# A helical minibinder against a Rickettsia ankyrin repeat protein

The starting design is a three-helix, 73-residue minibinder that presents mainly its second helix to an ankyrin repeat family protein from Rickettsia. That helix runs from the target's W16 and H20, past Y53 and Q54, to A91 and Y128. Helix 3 adds charged contacts around the target's E23 and E24, while helix 1 reaches its R164 and I168. All structures and outcomes here are computed, and none has been measured.

Target: MDLNLDAEDESDKYNWELYHQFEEIVYKGSDAEIKKILDQFSIQDFLHIPIIYQLISCKKLRLLKFLYKKGIPLTYEEWDGGNALHVACGAGGSLKMVKFLVENNILTNIHKKSEKFGDTPLTLAISYDHHDIVDYFKQKFNITSVTLKDLDVIIDRVKANYRRYYNIKKYYENQSKK

Starting design: MSYLEEVLKEFEEDSREMVKEMKAKGMSEDQMKKVLYASRRHVITELSREGEDEEDVDDLRKKLRKVIEELAA

A model of the two together, with the target as the first chain:
């Protein structure tokens, strides 16, 4: 029963070490250094390590295109039911990333709700004030208005971010009084 | 209490609750880490967008790795 199975379990531990190396180099490395690490992954490794979302969050479009040409699927959902288009519209969002996903028909449902939070690519773009992405969605999908239900989701997100923003402001105001 | 110290505390509290739920569902350590590191990515990306100091955010990111490894163990 235990023949060779324990060796495969140890390879899962090694994959986390590569994930941590990759994460570090995405923040600090050149595209060439990142690409060298990406070449170490097989398609199966990408199913177990969510590196495409790291690339999207850090606006690494050229590297994401490299993975796409390699045949790596970009359509997987995260634990919350969000996908790459949600991430591309979120805090690290960029219009170039959104256009790549939409115009190549990789992910086009701008109204898809994440299962846990109810966010859609459209409501994320609005809540993070990505006017360029919102304008692109309006033109591409013939949207004339944002629904009241979409606004309810945005309001809940703004409340959470407002508290963090208020705390930052208060902290630096206290430091300036020195 | 700095803002980033509050973020660390909140992340640990939320993650501890999530780990209890994930263990109750029978999720493995690897499955739980995938969830927790996705949560960390979201937090770090938000802080960077908000204009937090890059070195302070990087320090927090490393502290959150320690929290995740401790909780998922």
């Amino acid at each position: 029963m235990d023949l060779n199975l324990d060796a495969e379990d140890e390879s899962d531990k090694y994959n986390w070490e590569l994930y941590h190396q990759f994460e570090e180099i995405v923040y600090k490395g050149s595209d060439a250094e990142i690409k060298k690490i990406l070449d170490q992954f097989s398609i199966q490794d990408f199913l177990h390590i969510p590196i495409i979302y790291q690339l999207i969050s850090c606006k690494k479009l050229r590297l994401l295109k490299f993975l796409y040409k390699k045949g790596i699927p970009l359509t997987y959902e995260e634990w919350d039911g969000g996908n790459a288009l949600h991430v591309a519209c979120g805090a690290g969002g960029s219009l170039k990333m959104v256009k790549f996903l939409v115009e190549n028909n990789i992910l086009t449902n701008i109204h898809k709700k994440s299962e846990k939070f109810g966010d859609t690519p459209l409501t994320l773009a609005i809540s993070y004030d990505h006017h360029d992405i919102v304008d692109y969605f309006k033109q591409k999908f013939n949207i004339t208005s944002v629904t009241l239900k979409d606004l309810d989701v945005i309001i809940d997100r703004v409340k959470a971010n407002y508290r963090r923003y208020y705390n930052i402001k208060k902290y630096y105001e206290n430091q300036s009084k020195k | 209490m700095s803002y980033l110290e509050e973020v660390l505390k909140e992340f640990e509290e939320d993650s501890r609750e999530m780990v209890k739920e994930m263990k109750a569902k029978g999720m493995s350590e690897d499955q739980m880490k995938k969830v927790l590191y996705a949560s960390r990515r979201h937090v770090i990306t938000e802080l960077s967008r908000e204009g937090e100091d890059e070195e302070d955010v990087d320090d927090l990111r490393k502290k959150l790795r320690k929290v995740i490894e401790e909780l998922a163990a």

Each mutant is made from, and compared with, the best design so far. Changes always refer to binder residues.

## 1. E6T and R41Y

E6 has no lasting partner. R41 lies across the target's Y53, Q54 and S57, hydrogen bonding to S57 and pairing with E78. The modelled interface deteriorates. Y41 keeps Y53 and S57 and reaches V87, but gives up Q54 and both polar bonds. A rigid ring may fit this spot poorly.

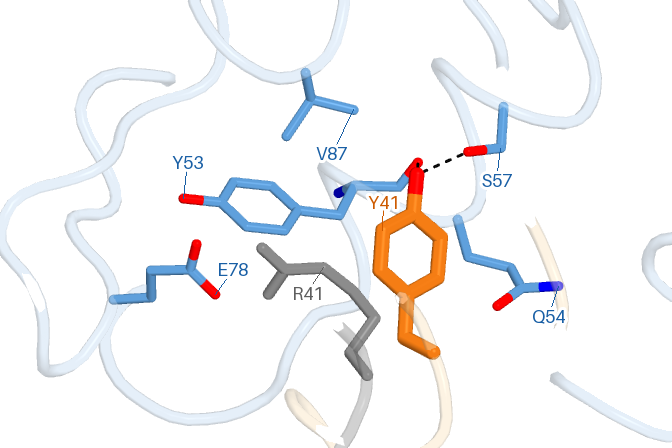
R41Y beside target Y53, Q54, S57 and E78, with the old side chain gray, the new one orange and target residues blue. Throughout, dashed lines are the polar contacts of just the one model drawn; the text goes by what most predictions agree on, which may be fewer bonds.

## 2. Y37N and E52D

Y37 rests against the target's W16, Y19 and H20, while E52 sits in a loop without a regular contact. This mutant is a far poorer predicted binder, with no reliable placement on the target. The likelier cause is Y37N, since a small amide cannot cover that aromatic cluster.

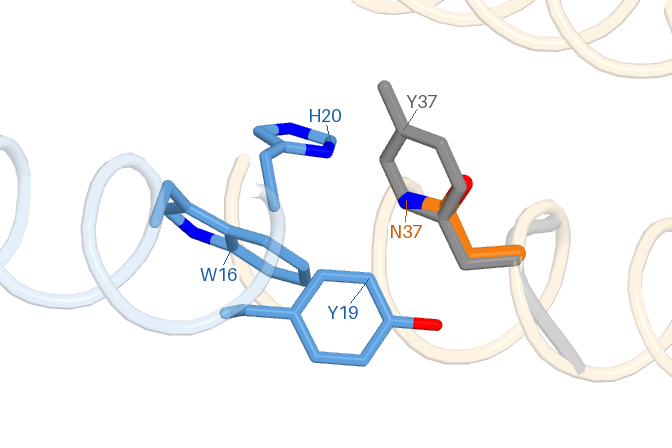
Y37N laid onto the earlier pose, with target W16, Y19 and H20.

## 3. E46Y and D58F

E46 touches the target's A91 and hydrogen bonds to its Y128. D58 pairs with target K28 but lies near the like-charged E24. The result is a poorer predicted binder. Y46 turns toward target Y162 and Y165, and F58 meets Y27 and K28. The new ring contacts apparently do not repay the lost polar ones.

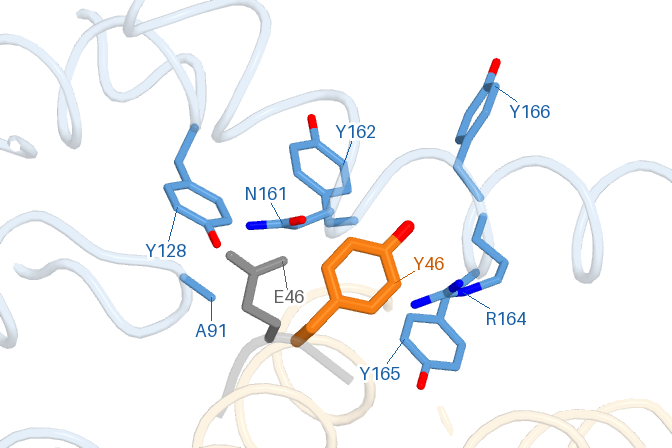
E46Y with target A91, Y128, Y162 and Y165.

## 4. E52I and R61V

E52 is free of the target, whereas R61 lies along its E23 and Y27 and forms salt bridges with E23 and E24. The modelled interface deteriorates. I52 finds target Y171, but V61 only grazes E23. Valine probably lacks both the reach and the charge for this acidic patch.

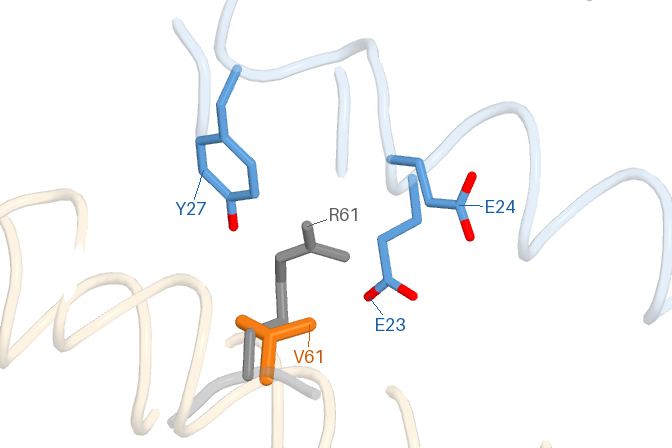
R61V with target E23, E24 and Y27.

## 5. K34E and Y37H

Both K34 and Y37 lean on the target's W16, and Y37 also covers Y19 and H20. The modelled interface deteriorates sharply, leaving no trustworthy pose. Histidine may be too small and polar to replace tyrosine, although the charge reversal at 34 could also contribute.

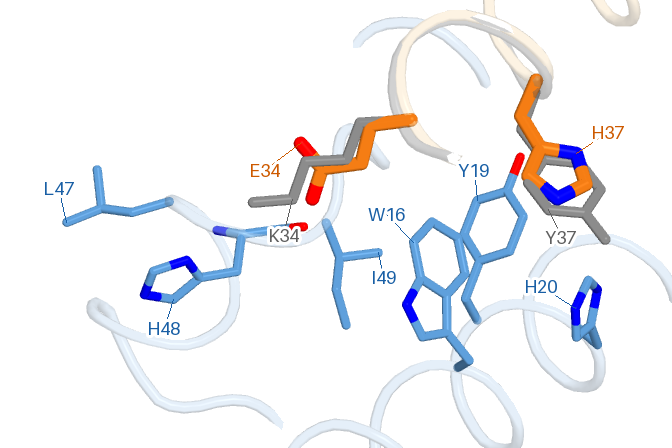
K34E and Y37H laid onto the earlier pose, near target W16, Y19, H20 and H48.

## 6. A38S and R41L

A38 only brushes the target's E78 and W79, and R41 spans Y53, Q54 and S57, bonding to S57 and E78. This is a better predicted binder, and both changes are carried forward. L41 covers the same Y53, Q54 and S57 surface without the polar bonds, while S38 lightly touches P50, Y53 and E78. Nonpolar packing may matter more here than charge pairing, but the two changes share the credit.

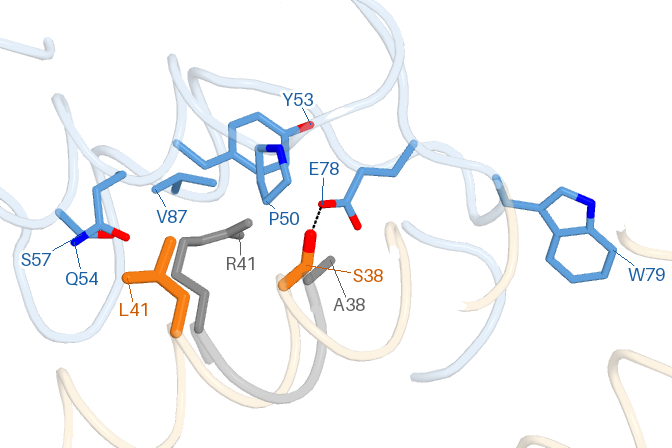
R41L and A38S with target P50, Y53, Q54, S57 and E78.

## 7. D30Y and H42W

D30 hydrogen bonds to the target's W16, touches Y14 and sits near the acidic D12. H42 just reaches target Y128. The mutant is a much poorer predicted binder. Y30 meets target E10, Y14 and H48, and W42 bonds to Y128, but the W16 bond goes, as does a salt bridge from binder K33 to D12. Those losses may contribute, though they hardly explain so large a drop.

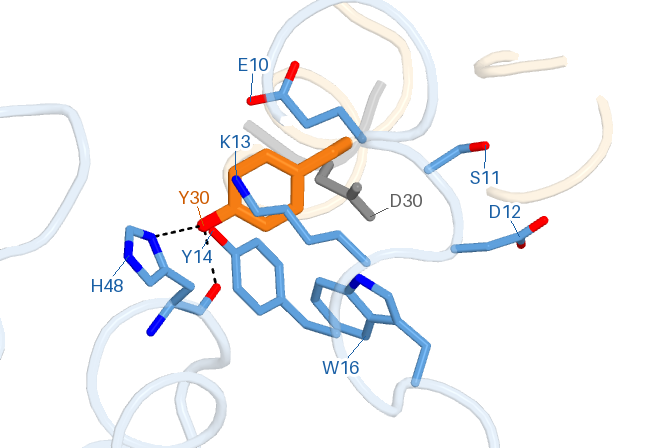
D30Y with target E10, D12, Y14, W16 and H48.

## 8. D30G and E46Q

D30 bonds to the target's W16, and E46 bonds to its Y128 while lying against that ring and A91. The modelled interface deteriorates. G30 scarcely reaches W16, and Q46 keeps the hydrogen bond but loses the packing. Either could matter, and glycine may also loosen helix 2.

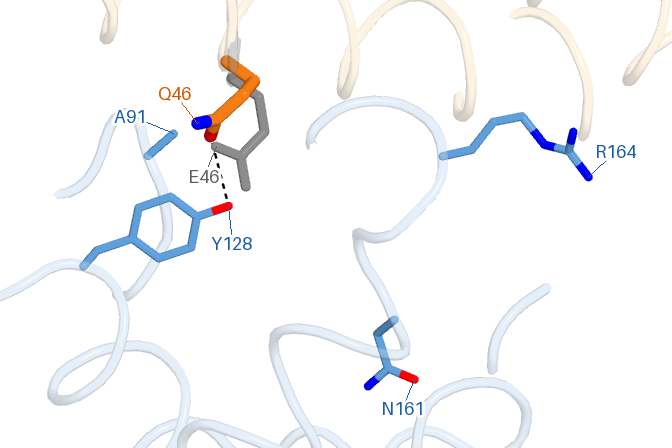
E46Q with target A91, Y128, N161 and R164.

## 9. Y3K, S28T, K34S and R49Y

Y3 touches the target's I168, and loop residue S28 has no partner. K34 now lies by target H48, bonding to Y76 and the L47 backbone. R49 covers target A91 and Y128 and bonds to the Y128 backbone. The modelled interface improves, and all four changes are kept. K3 and T28 make no lasting contact, S34 bonds to the H48 backbone, and Y49 preserves the arginine's contacts. A compact serine and a less flexible ring plausibly help, but neither is tested alone.

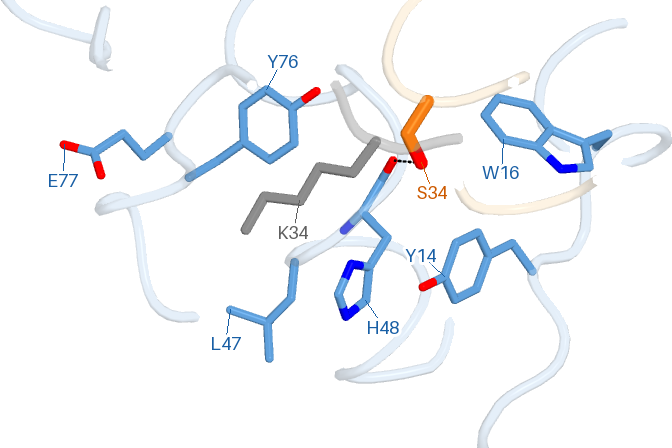
K34S with target L47, H48 and Y76.

## 10. E10P and D30F

Binder E10 skims the target's R164, while D30 touches its Y14 and bonds to W16. A poorer predicted binder results. The pose shifts, P10 has no partner, and F30 spreads over target D12, K13, Y14 and W16 without a hydrogen bond. Losing that bond may cost something, as may a proline inside helix 1.

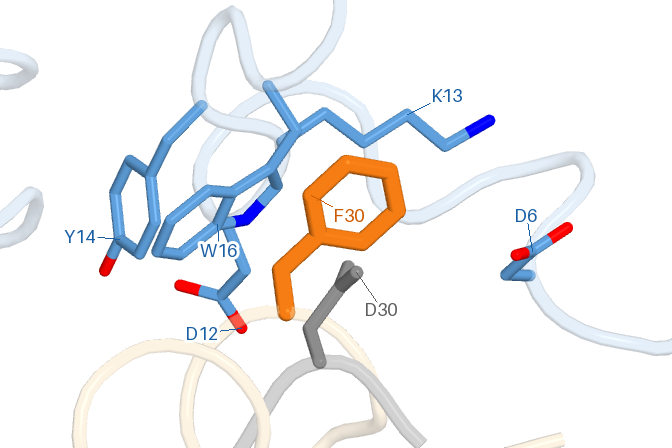
D30F with target D12, K13, Y14 and W16.

## 11. E55D and L64M

E55 and L64 are on helix 3, and neither engages the target. The modelled interface is essentially unchanged, so the best design so far stands. The new residues also make no contact, as one might expect of conservative changes outside the interface.

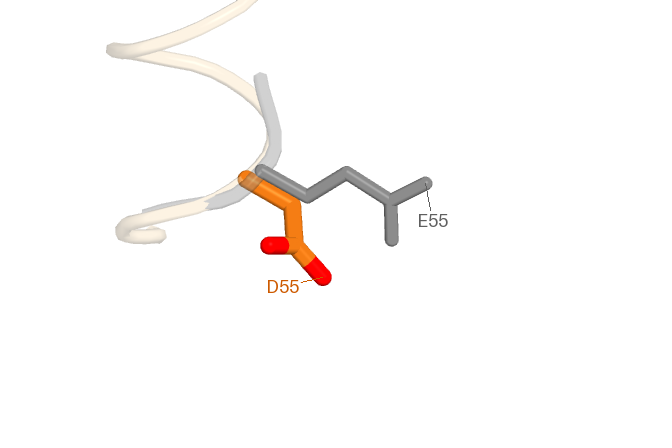
E55D, with no target residue close enough to be drawn.

## 12. E10K and E46D

Binder E10 is at the edge of the target's R164, and E46 both touches and bonds to its Y128. Predicted binding stays about level, and the changes are not kept. K10 has no partner, while D46 retains both interactions with Y128. A shorter carboxylate seems sufficient.

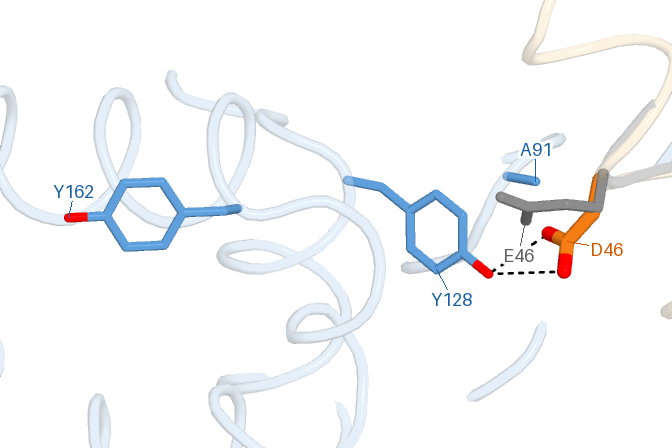
E46D with target A91, Y128 and Y162.

## 13. K33N, L41P, E46L and E50G

All four lie on helix 2. K33 rests on the target's W16, L41 on Y53 and Q54, and E46 on Y128, while E50 grazes Y162. The modelled interface deteriorates severely, and no dependable pose emerges. Proline probably disrupts the main binding helix, and leucine cannot hydrogen bond to Y128, but the blame cannot be apportioned.

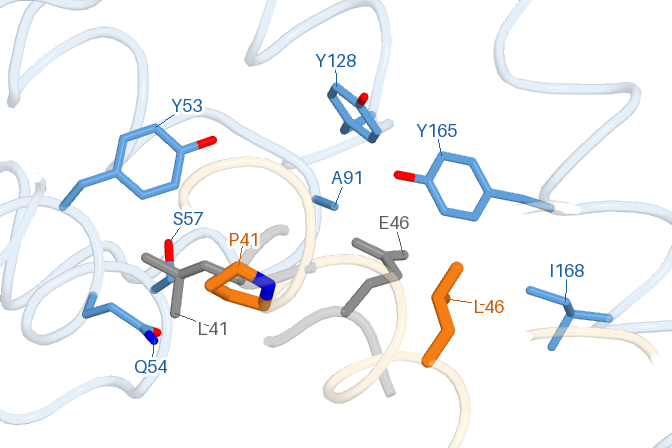
E46L and L41P with target Y53, Q54, A91 and Y128.

## 14. E10I and H42K

Binder E10 and H42 make only glancing contacts, with the target's R164 and E78 respectively. The mutant is neither a better nor a poorer predicted binder, and is set aside. I10 has no partner, and K42 forms a salt bridge with E78. That pair may gain little over leaving both charges in water.

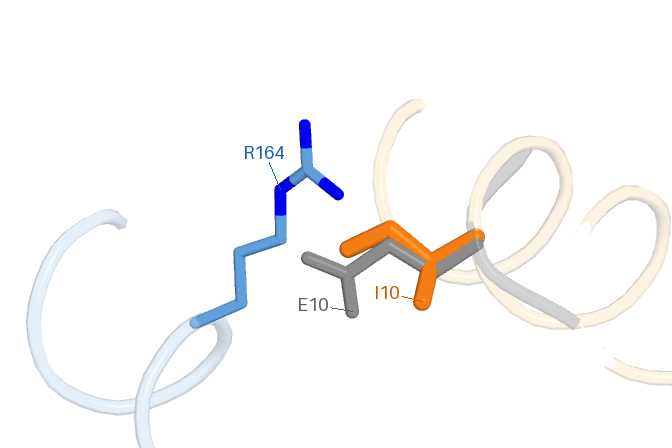
E10I near target R164, with the old binder laid onto the new pose.

## 15. Y37E, R40A, R61Y and R65L

Y37 contacts the target's W16, H20 and P50, and R40 pairs with its E23, which R61 also touches. R65 pairs with target E17 and bonds to H20. This is a far poorer predicted binder, for which no convincing pose is found. Removing the ring and three positive charges, while adding an acid, probably leaves little to complement this aromatic, acidic helix of the target.

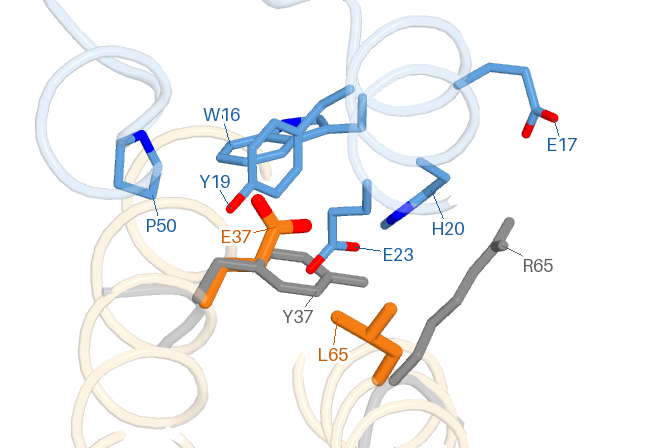
Y37E and R65L laid onto the earlier pose, with target W16, E17, H20 and E23.

## 16. V7I, V43A, Y49S and K62Q

V7 and V43 have no target partners, and K62 only brushes the target's E24. Y49 covers its A91 and Y128 and bonds to the Y128 backbone. The modelled interface deteriorates. S49 retains only A91, and the other new residues make no lasting contact. Serine is probably too short to reach Y128, though V43A could also affect the binder's own packing.

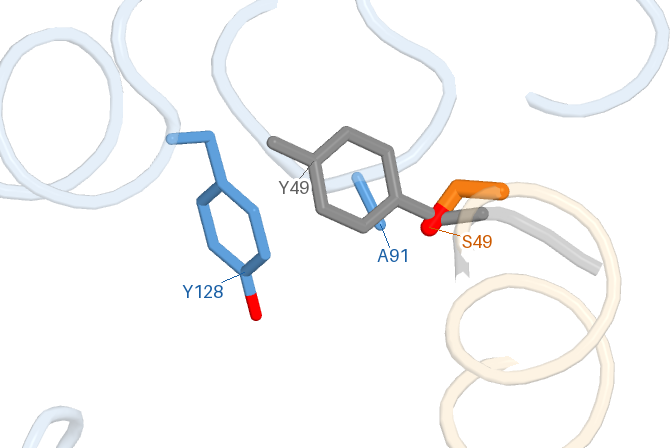
Y49S with target A91 and Y128.

## 17. S34F and L41T

S34 bonds to the backbone of the target's H48, and L41 lies against its Y53 and Q54. The mutant is a poorer predicted binder. F34 trades the hydrogen bond for contact with target H48, I49, P50 and Y76. T41 keeps only Q54, and binder R65 loses its salt bridge to E17. The added bulk at 34 seemingly cannot offset these losses.

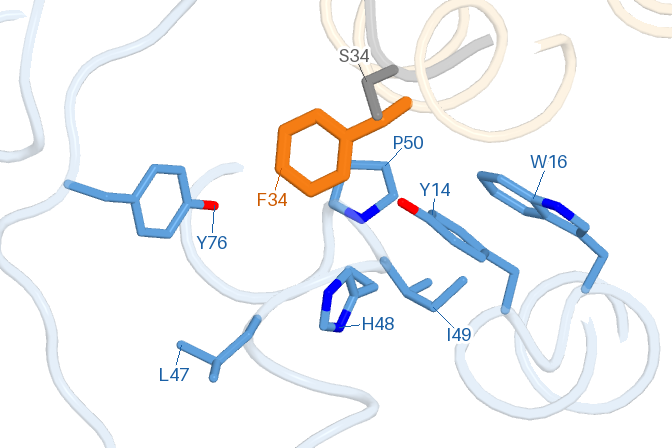
S34F with target H48, I49, P50 and Y76.

## The final design

The best design overall is mutant 9, which carries Y3K, S28T, K34S, A38S, R41L and R49Y. It is a better predicted binder than the start, and its interface is modelled with confidence.

Final design: MSKLEEVLKEFEEDSREMVKEMKAKGMTEDQMKSVLYSSRLHVITELSYEGEDEEDVDDLRKKLRKVIEELAA

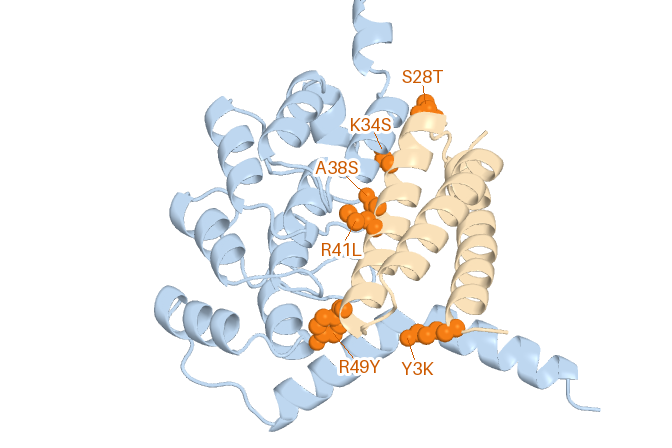
The final complex, with the target pale blue, the binder pale orange and side chains that differ from the start as orange spheres.

## What this target wants

Every mutant combines changes, so these preferences are inferences. The predictions favor an unbroken helix 2 with tyrosine at 37, against the target's W16 and H20. Every mutant that replaces this residue loses its pose. Around it, they favor aspartate at 30 to bond with W16, serine at 34 by the H48 backbone, and leucine at 41 to cover both Y53 and Q54.

Farther along, the target's Y128 is best served by a carboxylate at 46, either glutamate or aspartate, and a large side chain at 49 that can hydrogen bond, such as tyrosine. Arginines at 40, 61 and 65 complement the target's acidic E17 and E23.

The predictions disfavor helix-breaking residues, shortening the side chains at 37, 49 or 61, and trading hydrogen bonds for aromatic bulk at 30, 34 or 46. Binder positions 10, 55 and 64 tolerate some substitution but show no predicted gain.